# Side-chain choices in a minibinder for thioredoxin

The target is thiol reductase thioredoxin.

Target sequence: MSKFGELIDAKVPVLIDFFTEWNEPSVAMNEVIRDVAAALGDKARVIKIDVEKNRELADALRVKGLPTLMIYKAGQMVWRQSGELDANTLITLVQEQA

Starting binder sequence: SEEDTEEDQQMAFLRLLPRFQKGEDDKTDEELERERRKLVRATRGFSLSIQEFFLDQLENGARQTGNERYLEFVRKAREELAQ

Folding the sequences together gives this model.
Amino acid sequence: MSKFGELIDAKVPVLIDFFTEWNEPSVAMNEVIRDVAAALGDKARVIKIDVEKNRELADALRVKGLPTLMIYKAGQMVWRQSGELDANTLITLVQEQA
Amino acid sequence: SEEDTEEDQQMAFLRLLPRFQKGEDDKTDEELERERRKLVRATRGFSLSIQEFFLDQLENGARQTGNERYLEFVRKAREELAQ
């Protein structure tokens, strides 16, 4: 099992935010992701991945626009979208995967 | 052609994954073999960790649907990558 495979292998949905520190839309998502994590608590795993530190993974998953958001369930990708979303929308999307 | 571009080959995993997860099996053996070769070409360029991730994801989908053709697809892809 790859290291990324272990991160997404959870009993709860996994929300991933692919970002960079210098990308303004990615930075704007920091507060959104914090709010989502607080609202979902133990019912979801919320992970941020810096694409500059994880270039090969980002390339393999075809992460082009930033931020790129993904939801995994039972170790499998079930949703992805590039661009910002608000906290309530993300919470709903993650809860739909529970 | 567009189907032979690096971009098309790199999209092979994302194209195949939902089919394996849903068990959709409407392709001929030749079409699957062509898709397998695209997947192997794109995957070979990545580290073993990424290769393992791609193949494990496809295999999990195939096992959940019980699709023997897709399990064979993964087995053959692993064999080609080991060469």
């Amino acid at each position: 099992m790859s290291k990324f495979g272990e991160l997404i292998d959870a009993k709860v949905p996994v929300l991933i935010d692919f970002f960079t520190e210098w990308n303004e839309p990615s930075v704007a998502m920091n507060e959104v992701i914090r709010d989502v994590a607080a609202a979902l608590g133990d019912k979801a795993r919320v992970i941020k991945i810096d694409v500059e530190k994880n270039r090969e993974l980002a390339d393999a998953l075809r992460v082009k626009g930033l931020p790129t958001l993904m939801i995994y369930k039972a170790g499998q990708m079930v949703w992805r979208q590039s661009g910002e979303l608000d906290a309530n929308t993300l919470i709903t999307l993650v809860q739909e995967q529970a | 052609s567009e189907e032979d571009t690096e971009e098309d080959q790199q999209m092979a995993f994302l194209r195949l994954l939902p089919r394996f997860q849903k068990g959709e099996d409407d392709k001929t053996d030749e079409e699957l073999e062509r898709e397998r070769r695209k997947l192997v070409r794109a995957t070979r360029g990545f580290s073993l960790s990424i290769q393992e991730f791609f193949l494990d994801q496809l295999e999990n989908g195939a096992r959940q649907t019980g699709n023997e053709r897709y399990l064979e697809f993964v087995r053959k892809a692993r064999e080609e990558l080991a060469q």

All structures and binding outcomes here are computed predictions, not laboratory measurements.

## Step 1

Q: What does Q21L, in the binder's first helix, do to the starting design?

A: Predicted binding is reduced. Q21 lies against target Q76 and hydrogen-bonds to it, which a leucine side chain cannot do. That loss may be the cause, but the variant cannot be placed reliably on the target. The starting design remains the current lead.

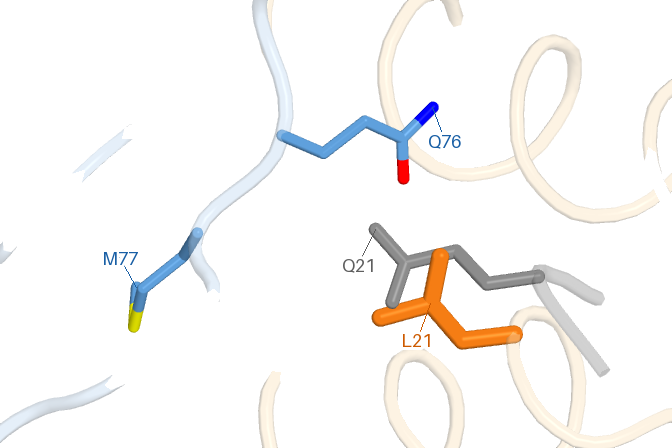
Q21L near target Q76 and M77, with the old side chain in gray, the new one in orange and target residues in blue. Only one of the repeated predictions is pictured each time, with dashes for its possible hydrogen bonds; the description keeps to bonds found in a majority of the models.

## Step 2

Q: How does F46K, in a binder loop, fare?

A: The variant is a poorer predicted binder, so F46 stays. Its ring rests on target E56, D59 and A60. Lysine might seem suited to the acidic residues, but this helical surface probably prefers a broad ring. The variant's binding position is too uncertain to confirm this.

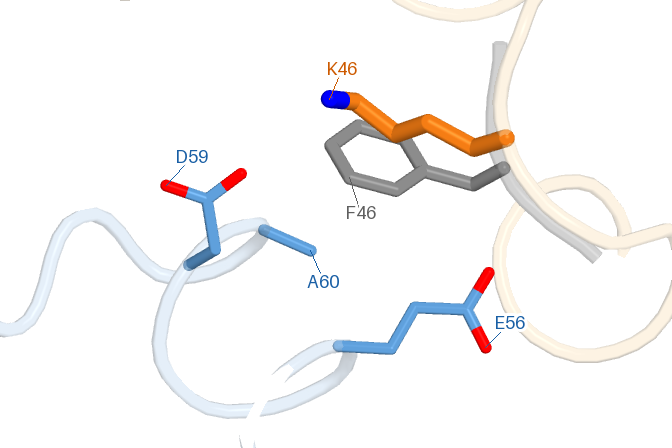
F46K beside target E56, D59 and A60.

## Step 3

Q: What follows from I50S, in the binder's third helix?

A: The modelled interaction gets weaker. I50 fits against target E56, L57 and A60, and a small, polar serine would presumably leave that patch poorly covered, though the model gives no dependable arrangement for the variant. I50 is retained.

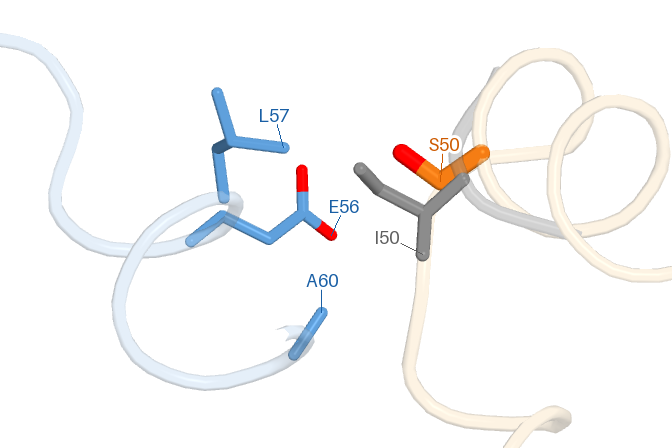
I50S, overlaid on the earlier design's pose, with target E56, L57 and A60.

## Step 4

Q: Farther along that helix, what is the effect of N60R?

A: Predicted binding is greatly improved, and this variant becomes the current lead. N60 only grazes target Q76, whereas arginine lies against it and forms a salt bridge with target D9. Longer reach and positive charge are both plausible contributors.

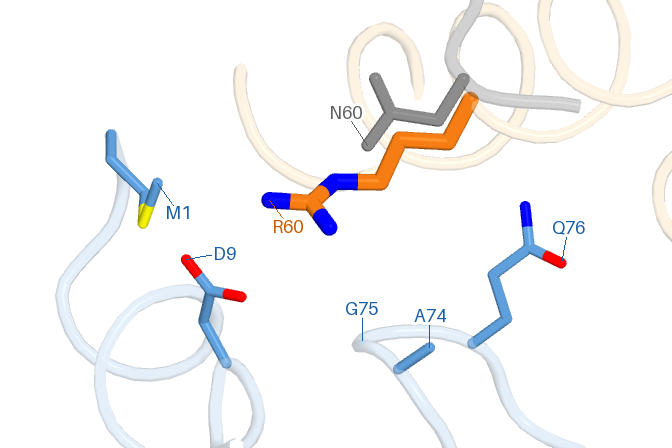
N60R among target M1, D9, A74, G75 and Q76.

## Step 5

Q: What happens when F46Y in the loop is paired with S49D in the third helix?

A: The result is a far better predicted binder, and both mutations are carried forward. Y46 keeps a ring against target E56 and A60 while adding a hydrogen bond to target D59. Where S49 hardly reached target S2 and K3, D49 sits against both and hydrogen-bonds to the K3 backbone.

Elsewhere, binder L14 gains contact with target L61, and binder I50 loses target A60. The new hydrogen bonds may explain the gain, but this step cannot divide the credit.

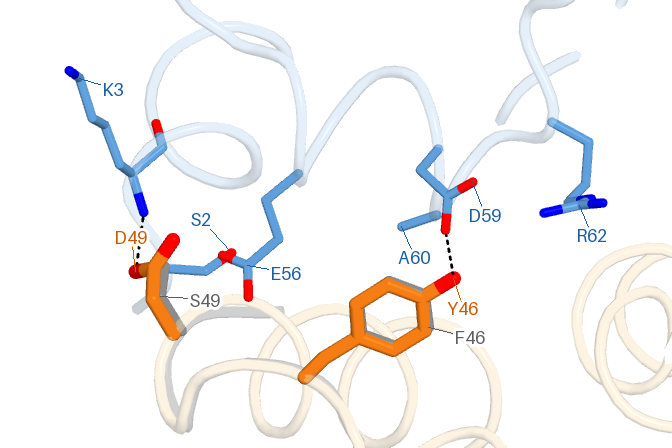
F46Y and S49D with target S2, K3, E56, D59, A60 and R62.

## Step 6

Q: How does the current lead respond to L14E in the first helix plus S47N in the loop?

A: The modelled interaction gets much weaker, and neither mutation is kept. E14 forms salt bridges with target R62 and R80 but gives up leucine's contact with target L61. N47 preserves serine's hydrogen bonding to target E56 and adds packing against it. Partly burying a charge at 14 or crowding the loop at 47 could each be responsible.

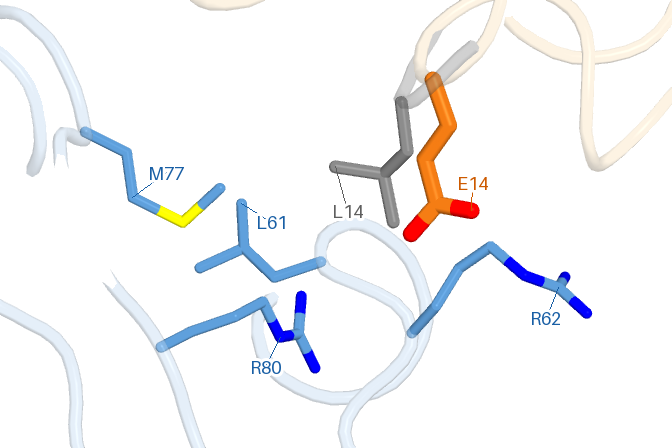
L14E with target L61, R62, M77 and R80.

## Step 7

Q: What comes of combining E7G and F13W, both in the first helix?

A: This design is expected to be a much weaker binder and is set aside. Glycine removes E7's salt bridges to target R62 and K64. W13 settles against target L61, which F13 only brushed, while binder M11 loses contact with target R62. Lost charge pairing, a less stable helix and tryptophan's bulk are all possible causes.

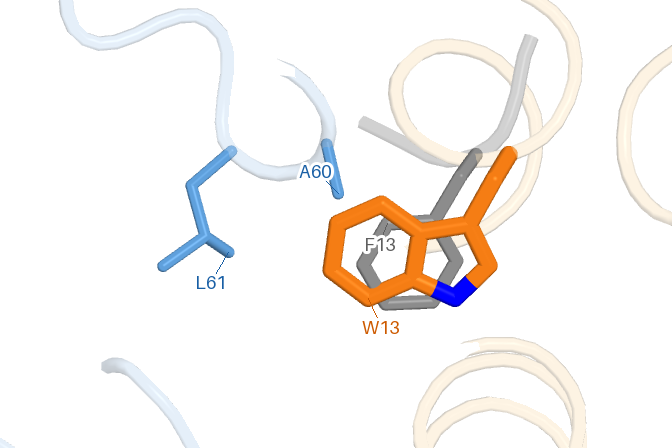
F13W next to target A60 and L61.

## Step 8

Q: Where does E52M, in the third helix, leave the design?

A: Predicted binding is essentially unchanged, and the current lead keeps E52. Glutamate touches target M1 and hydrogen-bonds to its backbone, while methionine retains only the packing. That bond, at the target's probably flexible chain end, seems to add little.

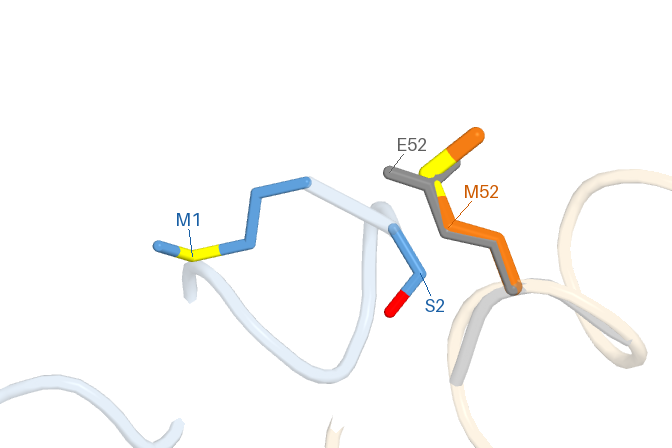
E52M beside target M1 and S2.

## Step 9

Q: What do Q10D in the first helix and S47H in the loop do together?

A: They give a far poorer predicted binder, so both are dropped. D10 replaces glutamine's packing against target R62 with a salt bridge. H47 lies against target E56 and keeps the backbone hydrogen bond, but serine's side-chain bond is gone. Binder L14 and F53 also lose target L61. A bulky histidine may shift the interface, although its effect is not isolated here.

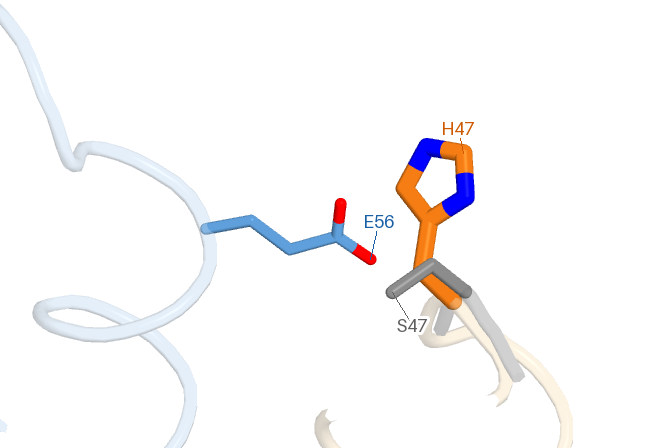
S47H at target E56.

## Step 10

Q: What is the outcome of Q10G alone?

A: The modelled interaction stays about as strong, and the current lead stands. Q10 rests against target R62, which glycine scarcely reaches. This contact therefore appears dispensable.

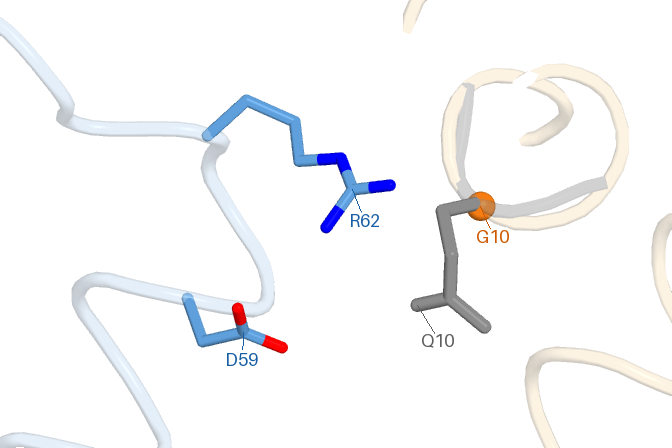
Q10G near target D59 and R62.

## Step 11

Q: At the next position in the helix, how does M11R fare?

A: Predicted binding hardly moves, so M11 stays. Methionine's packing against target R62 gives way to a positive charge near that arginine. Like charges should repel, but these long side chains may be mobile and exposed enough for water to soften the effect.

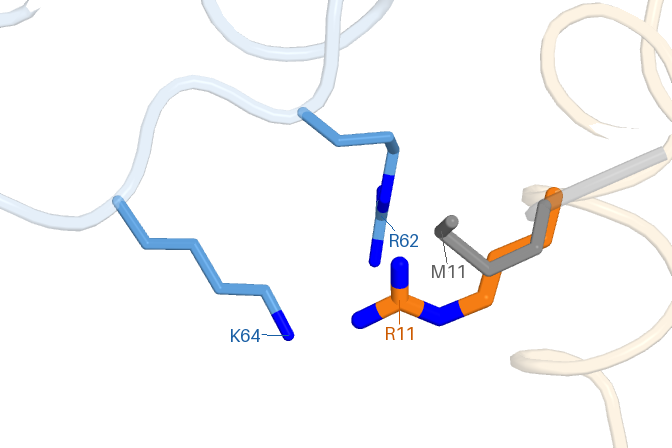
M11R with target R62 and K64.

## Step 12

Q: Back in the loop, what does S47R do?

A: Predicted binding is sharply reduced, and S47 is retained. Arginine keeps the backbone hydrogen bond to target E56 and replaces serine's side-chain bond with packing and a salt bridge. However, binder D49 loses its bond to the target K3 backbone, and contacts rearrange as far away as binder L14 and Q21.

Every larger residue tried at 47 appears in a much poorer predicted binder. This suggests that compact size matters here, though only arginine is tested alone.

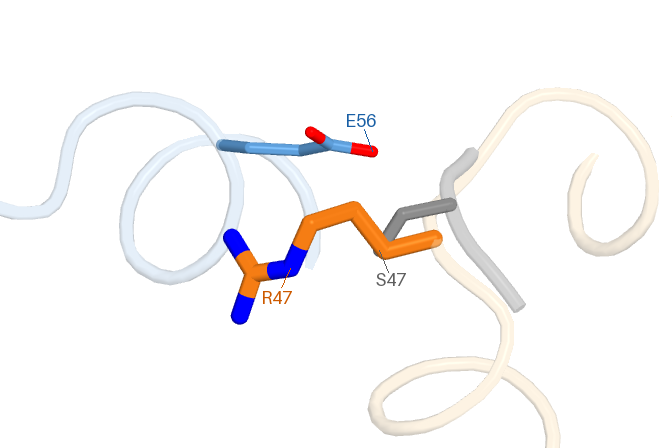
S47R at target E56.

## Step 13

Q: How does Y46M, in the same loop, compare with the current lead?

A: It is expected to be a weaker binder and is not adopted. Methionine touches target A60 but loses tyrosine's packing on target E56 and its hydrogen bond to target D59. Binder L14 and F53 also part from target L61. Together with F46K, this points to a preference for an aromatic ring at 46.

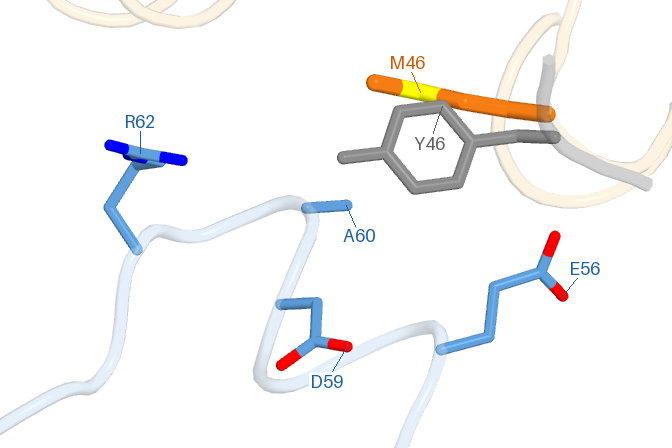
Y46M with target E56, D59, A60 and R62.

## Step 14

Q: What is the effect of F54L, in the third helix?

A: The modelled interaction gets stronger, making this the current lead. Both side chains rest on target A60, so the local contact does not explain the gain. Leucine's smaller size may let the binder settle differently: binder F53 gains target L57, binder L17 meets target M77, and binder Q21 hydrogen-bonds to the M77 backbone. In exchange, binder L14 and Q21 lose packing against target L61 and Q76, respectively.

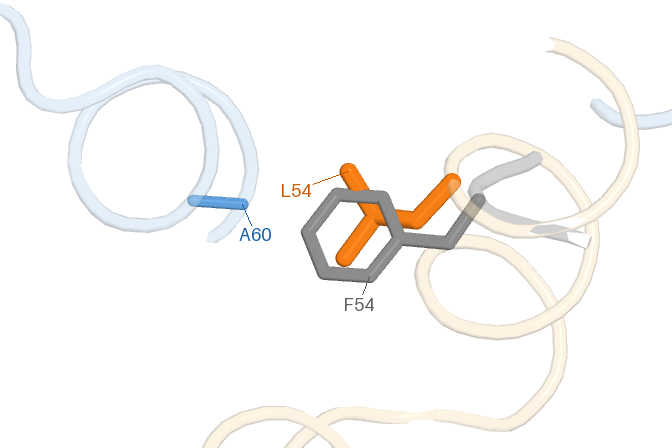
F54L beside target A60.

## Step 15

Q: What happens when M11D is combined with R60N, which restores the starting residue at 60?

A: Predicted binding is about the same, so the current lead keeps M11 and R60. D11 trades packing on target R62 for a salt bridge. N60 largely withdraws from target Q76, and binder Q64 loses its hydrogen bond to that residue.

Given step 4, a gain at 11 may offset a loss at 60. Alternatively, R60 may matter less by now, since its salt bridge to target D9 is absent from the current lead's model.

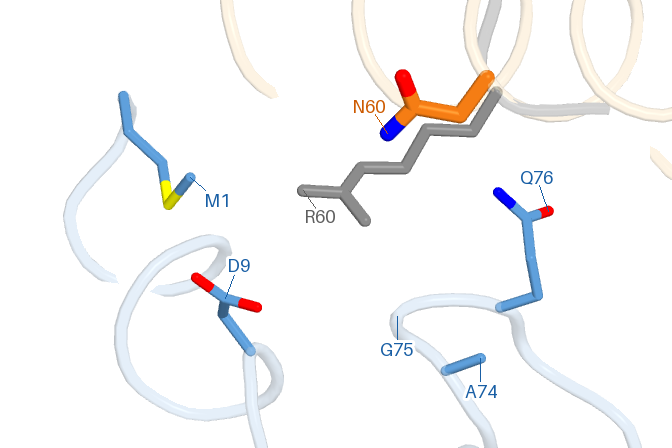
R60N among target M1, D9, A74, G75 and Q76.

## Step 16

Q: How does Q57L, in the third helix, turn out?

A: The variant is a poorer predicted binder, and Q57 stays. Glutamine hydrogen-bonds to the backbone of target G75, whereas leucine leans on target Y72. The nonpolar contact apparently fails to make up for taking a partner away from a polar backbone group.

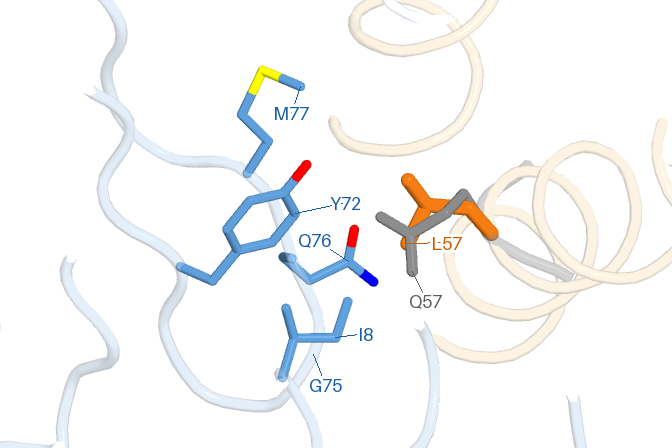
Q57L with target I8, Y72, G75, Q76 and M77.

## What this target wants from a binder

The best design in the series comes from step 14. It carries F46Y, S49D, F54L and N60R, has a confidently modelled interface, and is a far better predicted binder than the start.

Final sequence: SEEDTEEDQQMAFLRLLPRFQKGEDDKTDEELERERRKLVRATRGYSLDIQEFLLDQLERGARQTGNERYLEFVRKAREELAQ

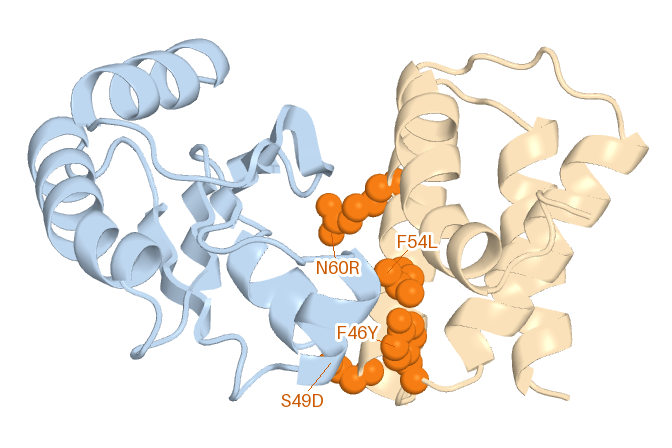
The whole final complex, with the target in pale blue, the binder in pale orange and side chains that differ from the start as orange spheres.

Along the target helix from E56 to L61, the predictions favor an aromatic residue at binder position 46, a compact serine at 47, a nonpolar isoleucine at 50 and leucine over phenylalanine at 54. Binder F53 covers target F4, L57 and L61, although it is never varied.

Around this patch, they favor polar partners: glutamine at 21 for target Q76 and M77, glutamine at 57 for the target G75 backbone, and a long arginine at 60 reaching target Q76. Aspartate at 49, facing target K3, is favored together with tyrosine at 46. Binder positions 10, 11 and 52 tolerate the single mutations tried.

The predictions argue against enlarging residue 47, removing the ring at 46, putting serine at 50, or replacing Q21 or Q57 with leucine. They also caution against adding salt bridges at the expense of fit, since several variants gain one and are still much weaker predicted binders.